The target is archaeal flagellar protein D/E from Sulfolobaceae.

Target sequence: MSSVSTQRPQGQLLDWATEAAISASRPDRNGDPIVDKATVNNLLVFLQSRRSVDDLMAYIIRQGSREEIDEQTAKLLLKYVKGLELKDALTFLGYFKWIYEGLTGELRVDRGKLKNVKTFKGLVDVLAS

Starting minibinder: SERDLYIFLAFFLFAIYDALDLMEKEGSDISPATIKRLKKIVKEQMVIVADAWWEYIQEQEAQ

Backbone model:
């Protein structure tokens, strides 16, 4: 099972970003995304400015503590950015922002069908159905 | 460095919070009320440390 330890970073980053974006786009009590658009954008802007994955992780902890990012989403983001090189973290957040904007935009999405979606292919399958 | 200390403290407090959260969900010898109190205390410290780190970062960028 030696291949289990080797993964394709690009496809994996996209799948991780999909799961995180589905989480961040869940509706709150008012029907708005539980993590607002400015907060999602600020993660990418912060990483672009600080150019440090460790600083990004500390920032995610800060935003989670202040409830700017809900606990579930903060944990996913930390899990997936931990150990990434800067280039991959930038790619991950870029995908995360794009997918989040798709899920919170004009597309009508059956949130019930997203409940167990963990991959980009799975998201596309739901959207195309 | 001072930056590294803030980052270490933030991760350390998060690890404690996460462990308390796990104990709450899976059960423990410690009462649920006590676990909730401890989670609140740790979260308050997380906010203090994270804000101190944030102020440090902002001061460095202003120079």
């Amino acid at each position: 099972m030696s291949s289990v330890s080797t993964q394709r970073p690009q496809g994996q980053l996209l799948d991780w970003a999909t799961e995180a974006a589905i989480s961040a786009s869940r509706p709150d009590r008012n029907g708005d995304p539980i993590v607002d658009k400015a907060t999602v954008n600020n993660l990418l802007v912060f990483l672009q400015s600080r150019r440090s994955v460790d600083d990004l992780m500390a920032y995610i902890i800060r935003q989670g503590s202040r409830e700017e990012i809900d606990e579930q989403t903060a944990k996913l983001l930390l899990k997936y950015v931990k150990g990434l090189e800067l280039k991959d973290a930038l790619t991950f957040l870029g995908y995360f922002k794009w997918i989040y904007e798709g899920l919170t935009g004009e597309l009508r999405v059956d949130r019930g069908k997203l409940k167990n979606v963990k991959t980009f292919k799975g998201l596309v399958d739901v959207l195309a159905s | 460095s001072e930056r590294d200390l803030y980052i270490f403290l933030a991760f350390f407090l998060f690890a404690i919070y996460d462990a308390l959260d796990l104990m709450e969900k899976e059960g423990s010898d410690i009462s649920p009320a006590t676990i909730k109190r401890l989670k609140k205390i740790v979260k308050e410290q997380m906010v203090i440390v994270a804000d101190a780190w944030w102020e440090y970062i902002q001061e460095q960028e202003a120079q």

Every structure here is computed, and every effect comes from comparing predicted interfaces rather than from measurement.

## Round 1: W53M and E61R

W53M and E61R modify the binder's second helix, and predicted affinity falls. In the starting design, our first reference, W53 lies against target F46, D55, A58 and Y59, while E61 pairs with target R50. The variant cannot be placed reliably. Losing the broad ring or putting a positive charge beside R50 could each be responsible.

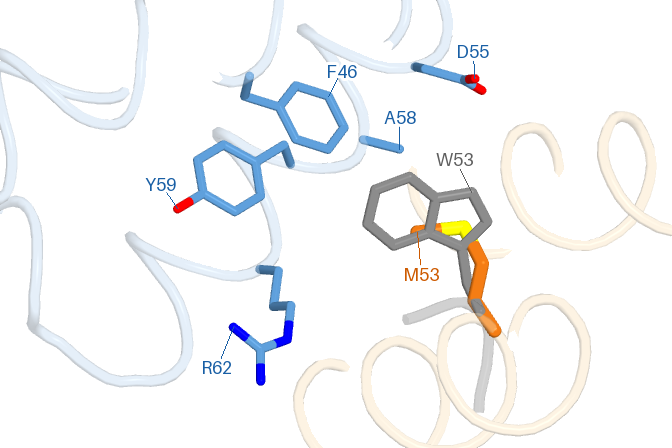
W53M overlaid on the reference pose, with the old side chain gray, the new one orange, and target F46, D55, A58, Y59 and R62 blue. Each close-up shows one of several predicted models, with close polar atoms joined by dashes; the discussion ignores those that don't recur across predictions.

## Round 2: A10F and V47Q

With A10F and V47Q included, the binder is expected to underperform the reference. Its A10, on the first helix, grazes target I61, and its V47, on the second, rests on target S65. Both replacements are larger and may crowd the interface, but no dependable pose emerges to show this. Neither is kept.

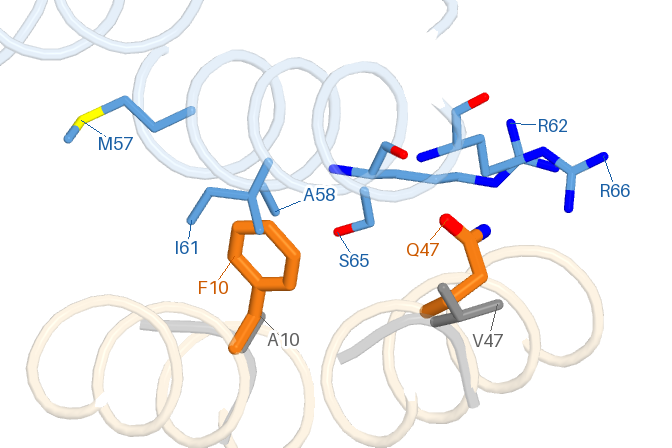
A10F and V47Q overlaid on the reference pose, near target M57, I61, S65 and R66.

## Round 3: W54Y

Against the target, W54Y makes for a far better predicted binder. The tryptophan touches target F46, Y59 and R62, and tyrosine keeps Y59 and R62 while letting go of F46. Binder I57 now reaches that phenylalanine, and binder M46 gains contact with target S65. The smaller ring seems to let the second helix settle more snugly. This variant becomes the reference.

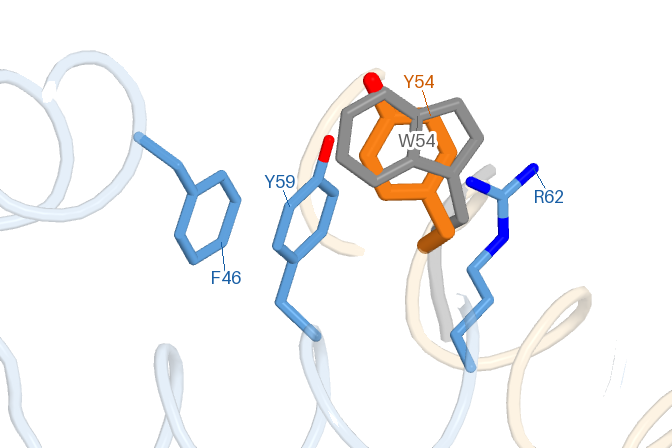
W54Y with target F46, Y59 and R62.

## Round 4: A50Y

The binder takes A50Y, and its predicted affinity drops sharply. The alanine's methyl group sits directly against target R62, whereas the tyrosine variant has no convincing placement. There is probably no room for a ring where the helix comes this close, and the reference stands.

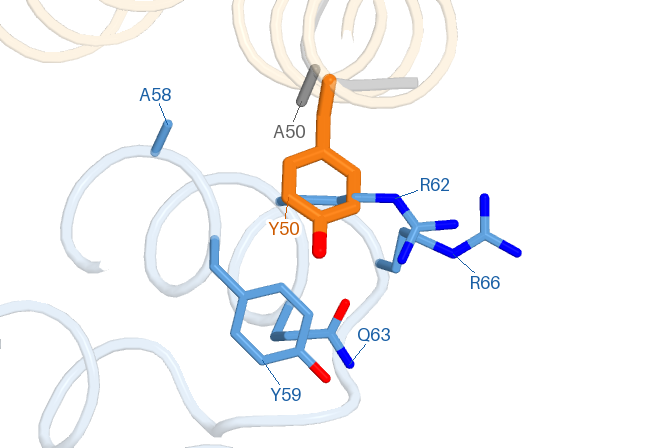
A50Y overlaid on the reference pose, near target Y59, R62 and R66.

## Round 5: A10F

As long as it carries A10F, the binder is predicted to trail the reference badly. Its A10 now nestles against target I61, and with phenylalanine the pose becomes uncertain. This time the change stands alone, suggesting that even a hydrophobic neighbor cannot accommodate so much bulk. Alanine stays.

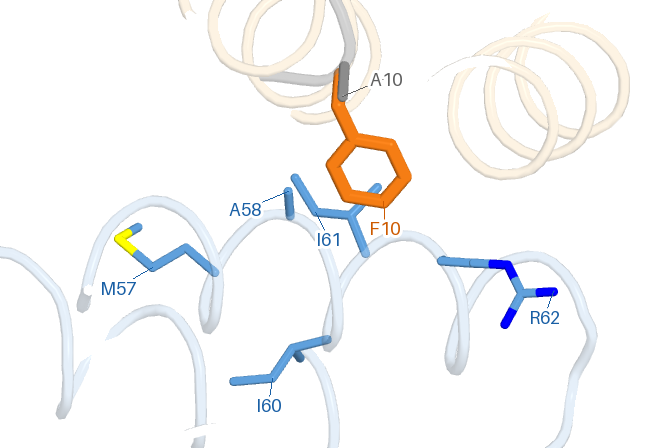
A10F overlaid on the reference pose, near target M57, A58 and I61.

## Round 6: D21L

D21L makes for a much weaker binder in the prediction. Binder D21 forms a salt bridge with target K75, though it also lies near the like charge of target E71. Leucine removes both charge interactions and leaves the docking unresolved. A greasy side chain may be ill suited to this charged patch, and the change is dropped.

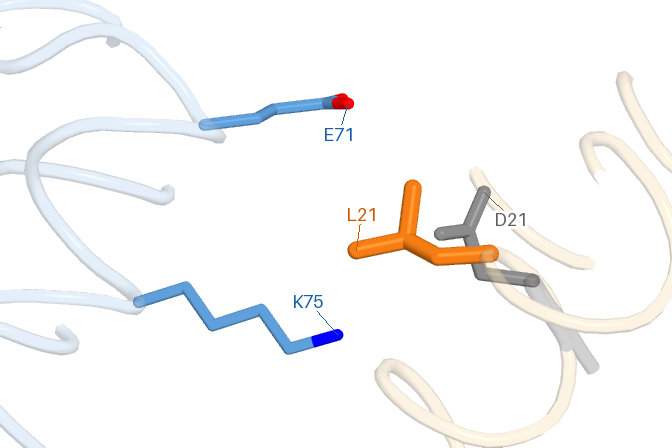
D21L with target E71 and K75.

## Round 7: A10F and F11V

A10F and F11V alter neighboring binder positions, and computed affinity falls steeply. In the reference both touch target I61, with F11 also covering target M57; the variant gives no trustworthy contacts. Since A10F is very damaging alone, we learn little about valine, and neither change carries forward.

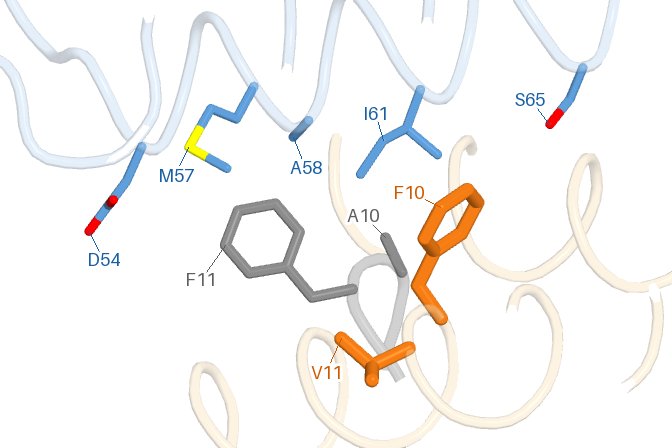
A10F and F11V with target M57, A58 and I61.

## Round 8: A50G

With A50G in place, the binder is predicted to outbind the reference. Without its methyl group, position 50 only brushes target R62, and binder A10 loses its packing against target I61. Those losses do not explain the gain, and glycine usually destabilizes a helix. Relief of crowding is plausible, given how tyrosine fares here. The reference now carries W54Y and A50G.

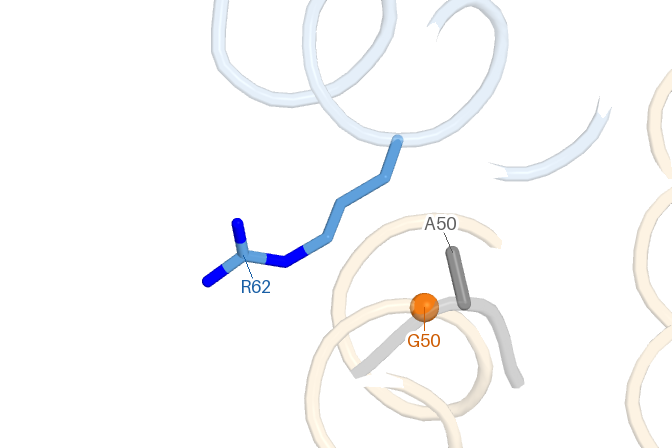
A50G with target R62.

## Round 9: I7H and I57S

Together, I7H and I57S make for a far poorer predicted binder. Binder I7 leans on target D55, and binder I57 spans target F46 and R50. With more polar residues at both sites, no clear binding mode appears. Lost nonpolar packing is a likely cause, although the blame cannot be divided. Both isoleucines stay.

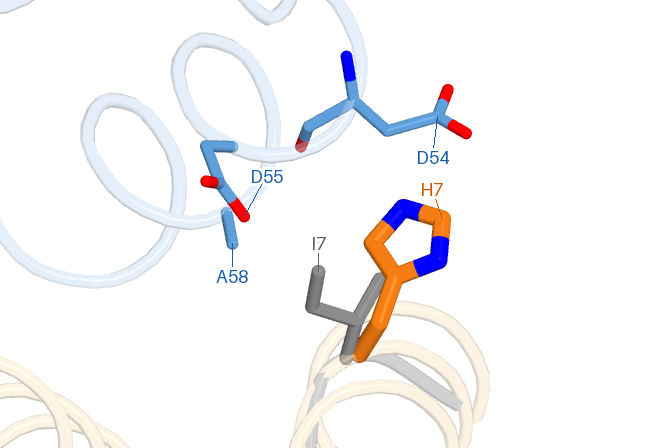
I7H overlaid on the reference pose, near target D54, D55 and A58.

## Round 10: I7Y and I57Y

The same binder positions receive I7Y and I57Y, and modelled affinity plunges. Tyrosine offers plenty of surface, yet the contacts with target D55, F46 and R50 give way to an uncertain pose. At least one site may need a more compact aliphatic shape. The reference is unchanged.

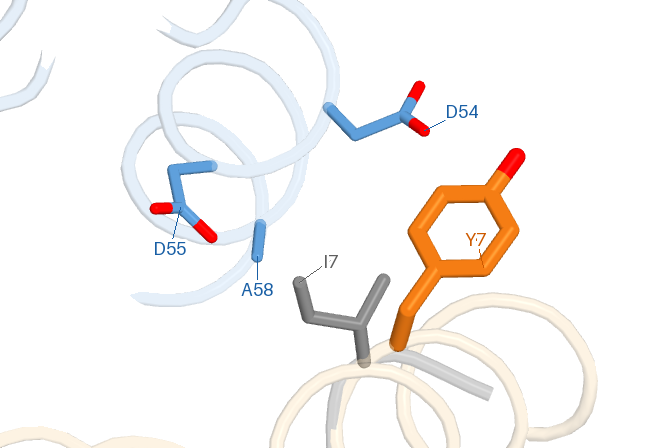
I7Y overlaid on the reference pose, near target D54, D55 and A58.

## Round 11: Y17R and D51E

Carrying Y17R and D51E, the binder is expected to fall far short of the reference. Its Y17 both lies against and hydrogen-bonds to target E71, while its D51 forms salt bridges with target R62 and R66. The new charges look complementary on paper, but the complex is not confidently modelled. Shape and reach may matter at one or both sites, and the pair is set aside.

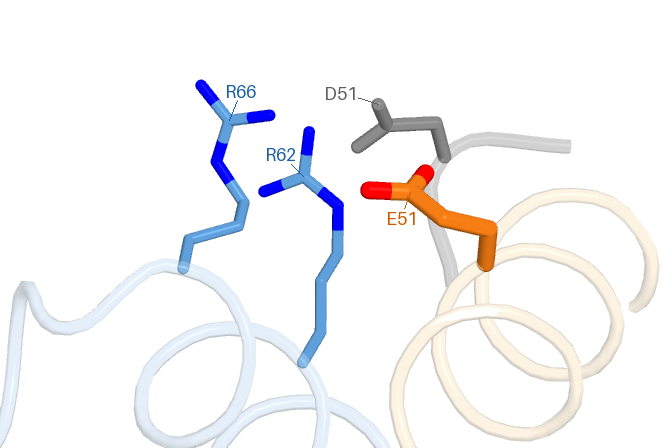
D51E with target R62 and R66.

## Round 12: I57M

Against the target, I57M makes for a weaker predicted binder. Methionine still touches target R50 but loses the isoleucine's contact with target F46. Both side chains are hydrophobic, so the branched shape is probably what engages that ring. Isoleucine is retained.

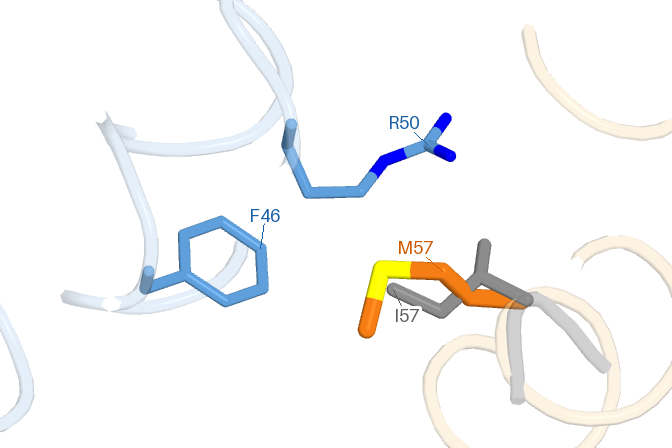
I57M with target F46 and R50.

## Round 13: F11K

F11K modifies the binder's first helix, and predicted affinity falls a long way. The phenylalanine covers target M57 and I61, while the lysine variant finds no reliable seat. Burying a charge against these nonpolar residues would presumably be costly, and the change is not kept.

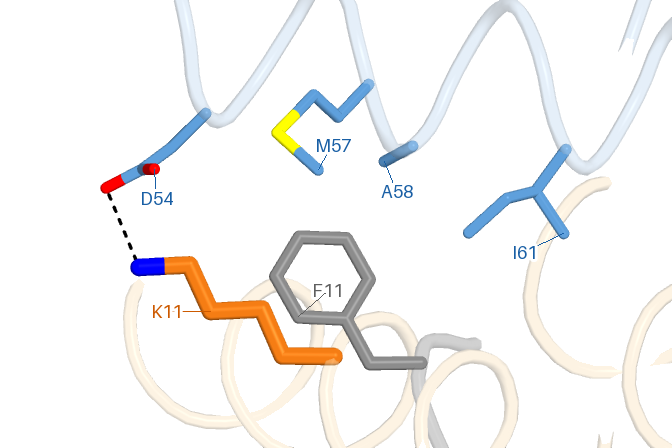
F11K with target D54, M57, A58 and I61.

## Round 14: D18Y and Y54A

With D18Y and Y54A included, predicted binding is far below that of the reference. One change removes the binder carboxylate at 18 that pairs with target K75, and the other removes the ring lying on target Y59 and R62. Either loss could account for the poorly defined complex, and the reference stands.

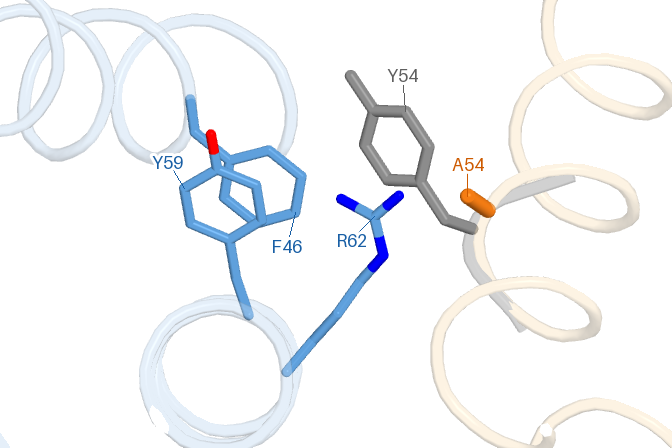
Y54A overlaid on the reference pose, near target F46, Y59 and R62.

## Round 15: M46Q and I57G

M46Q and I57G make for a much worse binder as modelled, with no credible pose. In the reference, binder M46 meets target S65, and binder I57 meets target F46 and R50. Stripping the side chain from 57 is a natural suspect, given its sensitivity to methionine, but glutamine may contribute. Neither is retained.

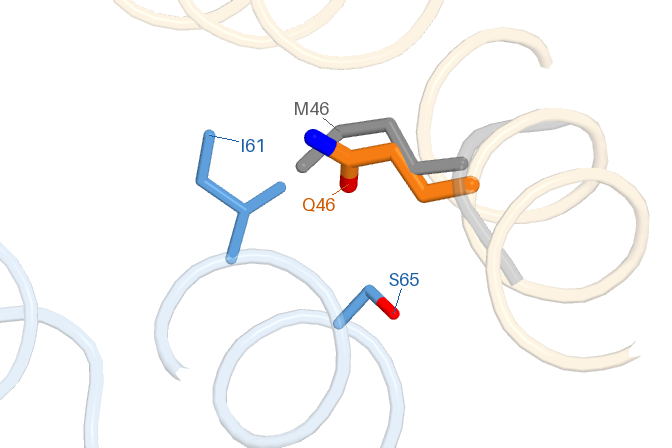
M46Q overlaid on the reference pose, near target I61 and S65.

## Round 16: F11I and D21S

The binder is modified through F11I and D21S, and its predicted affinity rises. Its I11 preserves the hydrophobic contact with target M57 and I61. Its S21 only skims target E71, giving up the salt bridge to target K75 along with the repulsion from E71. That bridge is therefore dispensable here, which suggests that leucine's earlier trouble lies in its bulk or greasiness.

Elsewhere, binder A10 regains target I61, binder D18 adds packing against target K75, and binder K25 no longer sits near that like charge. Binder V47 loses touch with target R66. Neither change can be credited alone, and both enter the reference.

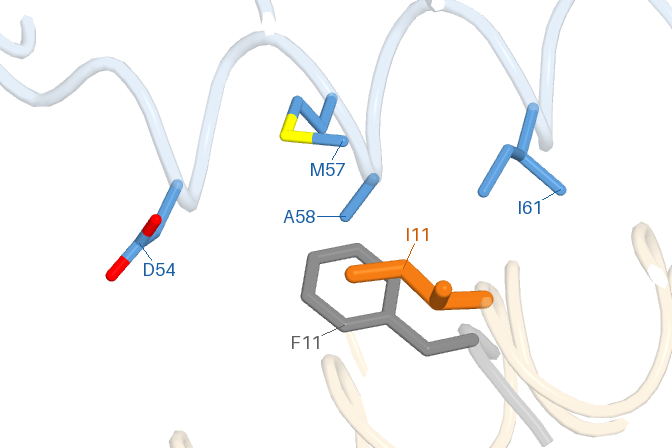
F11I with target D54, M57, A58 and I61.

## Round 17: F14M

As long as F14M is included, the binder is predicted to underperform the reference by a wide margin. Methionine reaches target I61, K75 and L78 just as phenylalanine does, although binder D18 loses its packing against K75. The contacts hardly explain so large a drop; perhaps a rigid, flat ring fills the site better than a flexible chain. Phenylalanine stays.

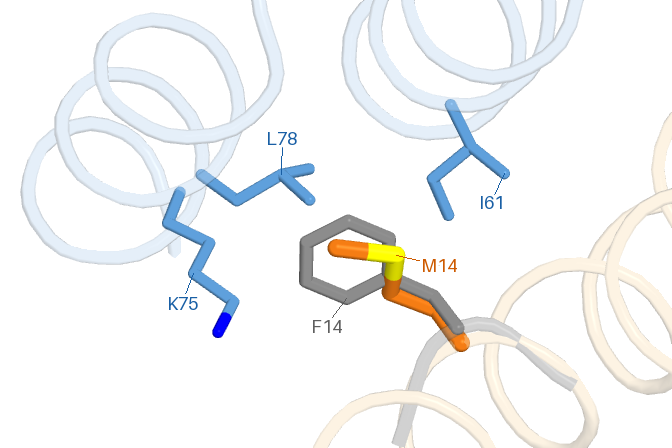
F14M with target I61, K75 and L78.

## The resulting design

The best design is that of round 16, which carries F11I, D21S, A50G and W54Y. Its interface is confidently modelled, and it is predicted to bind far better than the start.

Final sequence: SERDLYIFLAIFLFAIYDALSLMEKEGSDISPATIKRLKKIVKEQMVIVGDAWYEYIQEQEAQ

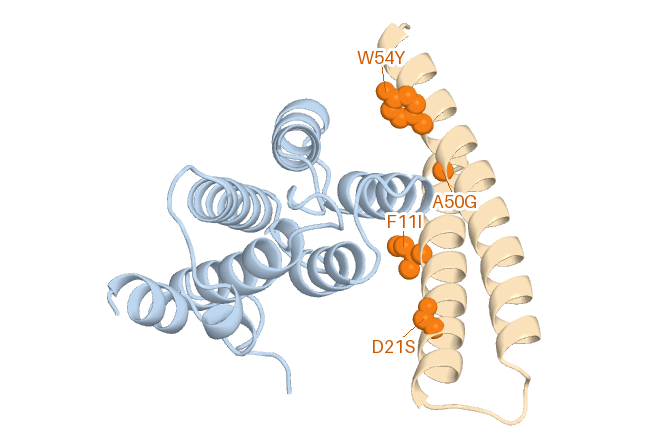
The whole final complex, with the target pale blue, the binder pale orange, and side chains that differ from the start as orange spheres.

## What this target wants

On the binder's first helix, the predictions favor hydrophobic cover for target M57, I61 and L78: a small alanine at 10, isoleucine or phenylalanine at 11, and phenylalanine at 14. Binder Y17 and D18 engage target E71 and K75, and a small, neutral serine is accommodated at 21. Binder R3 and I7 meet target D55.

On the second helix, they favor glycine at 50 and tyrosine at 54 beside target R62, and branched isoleucine at 57 against target F46 and R50. Binder W53 supplies a broad aromatic surface. Binder K43, D51 and E61 pair with target E67, R62 and R50, respectively, though none of these bridges is tested alone.

The predictions argue against large rings at binder positions 10 and 50, lysine at 11, leucine at 21, and methionine in place of F14 or I57.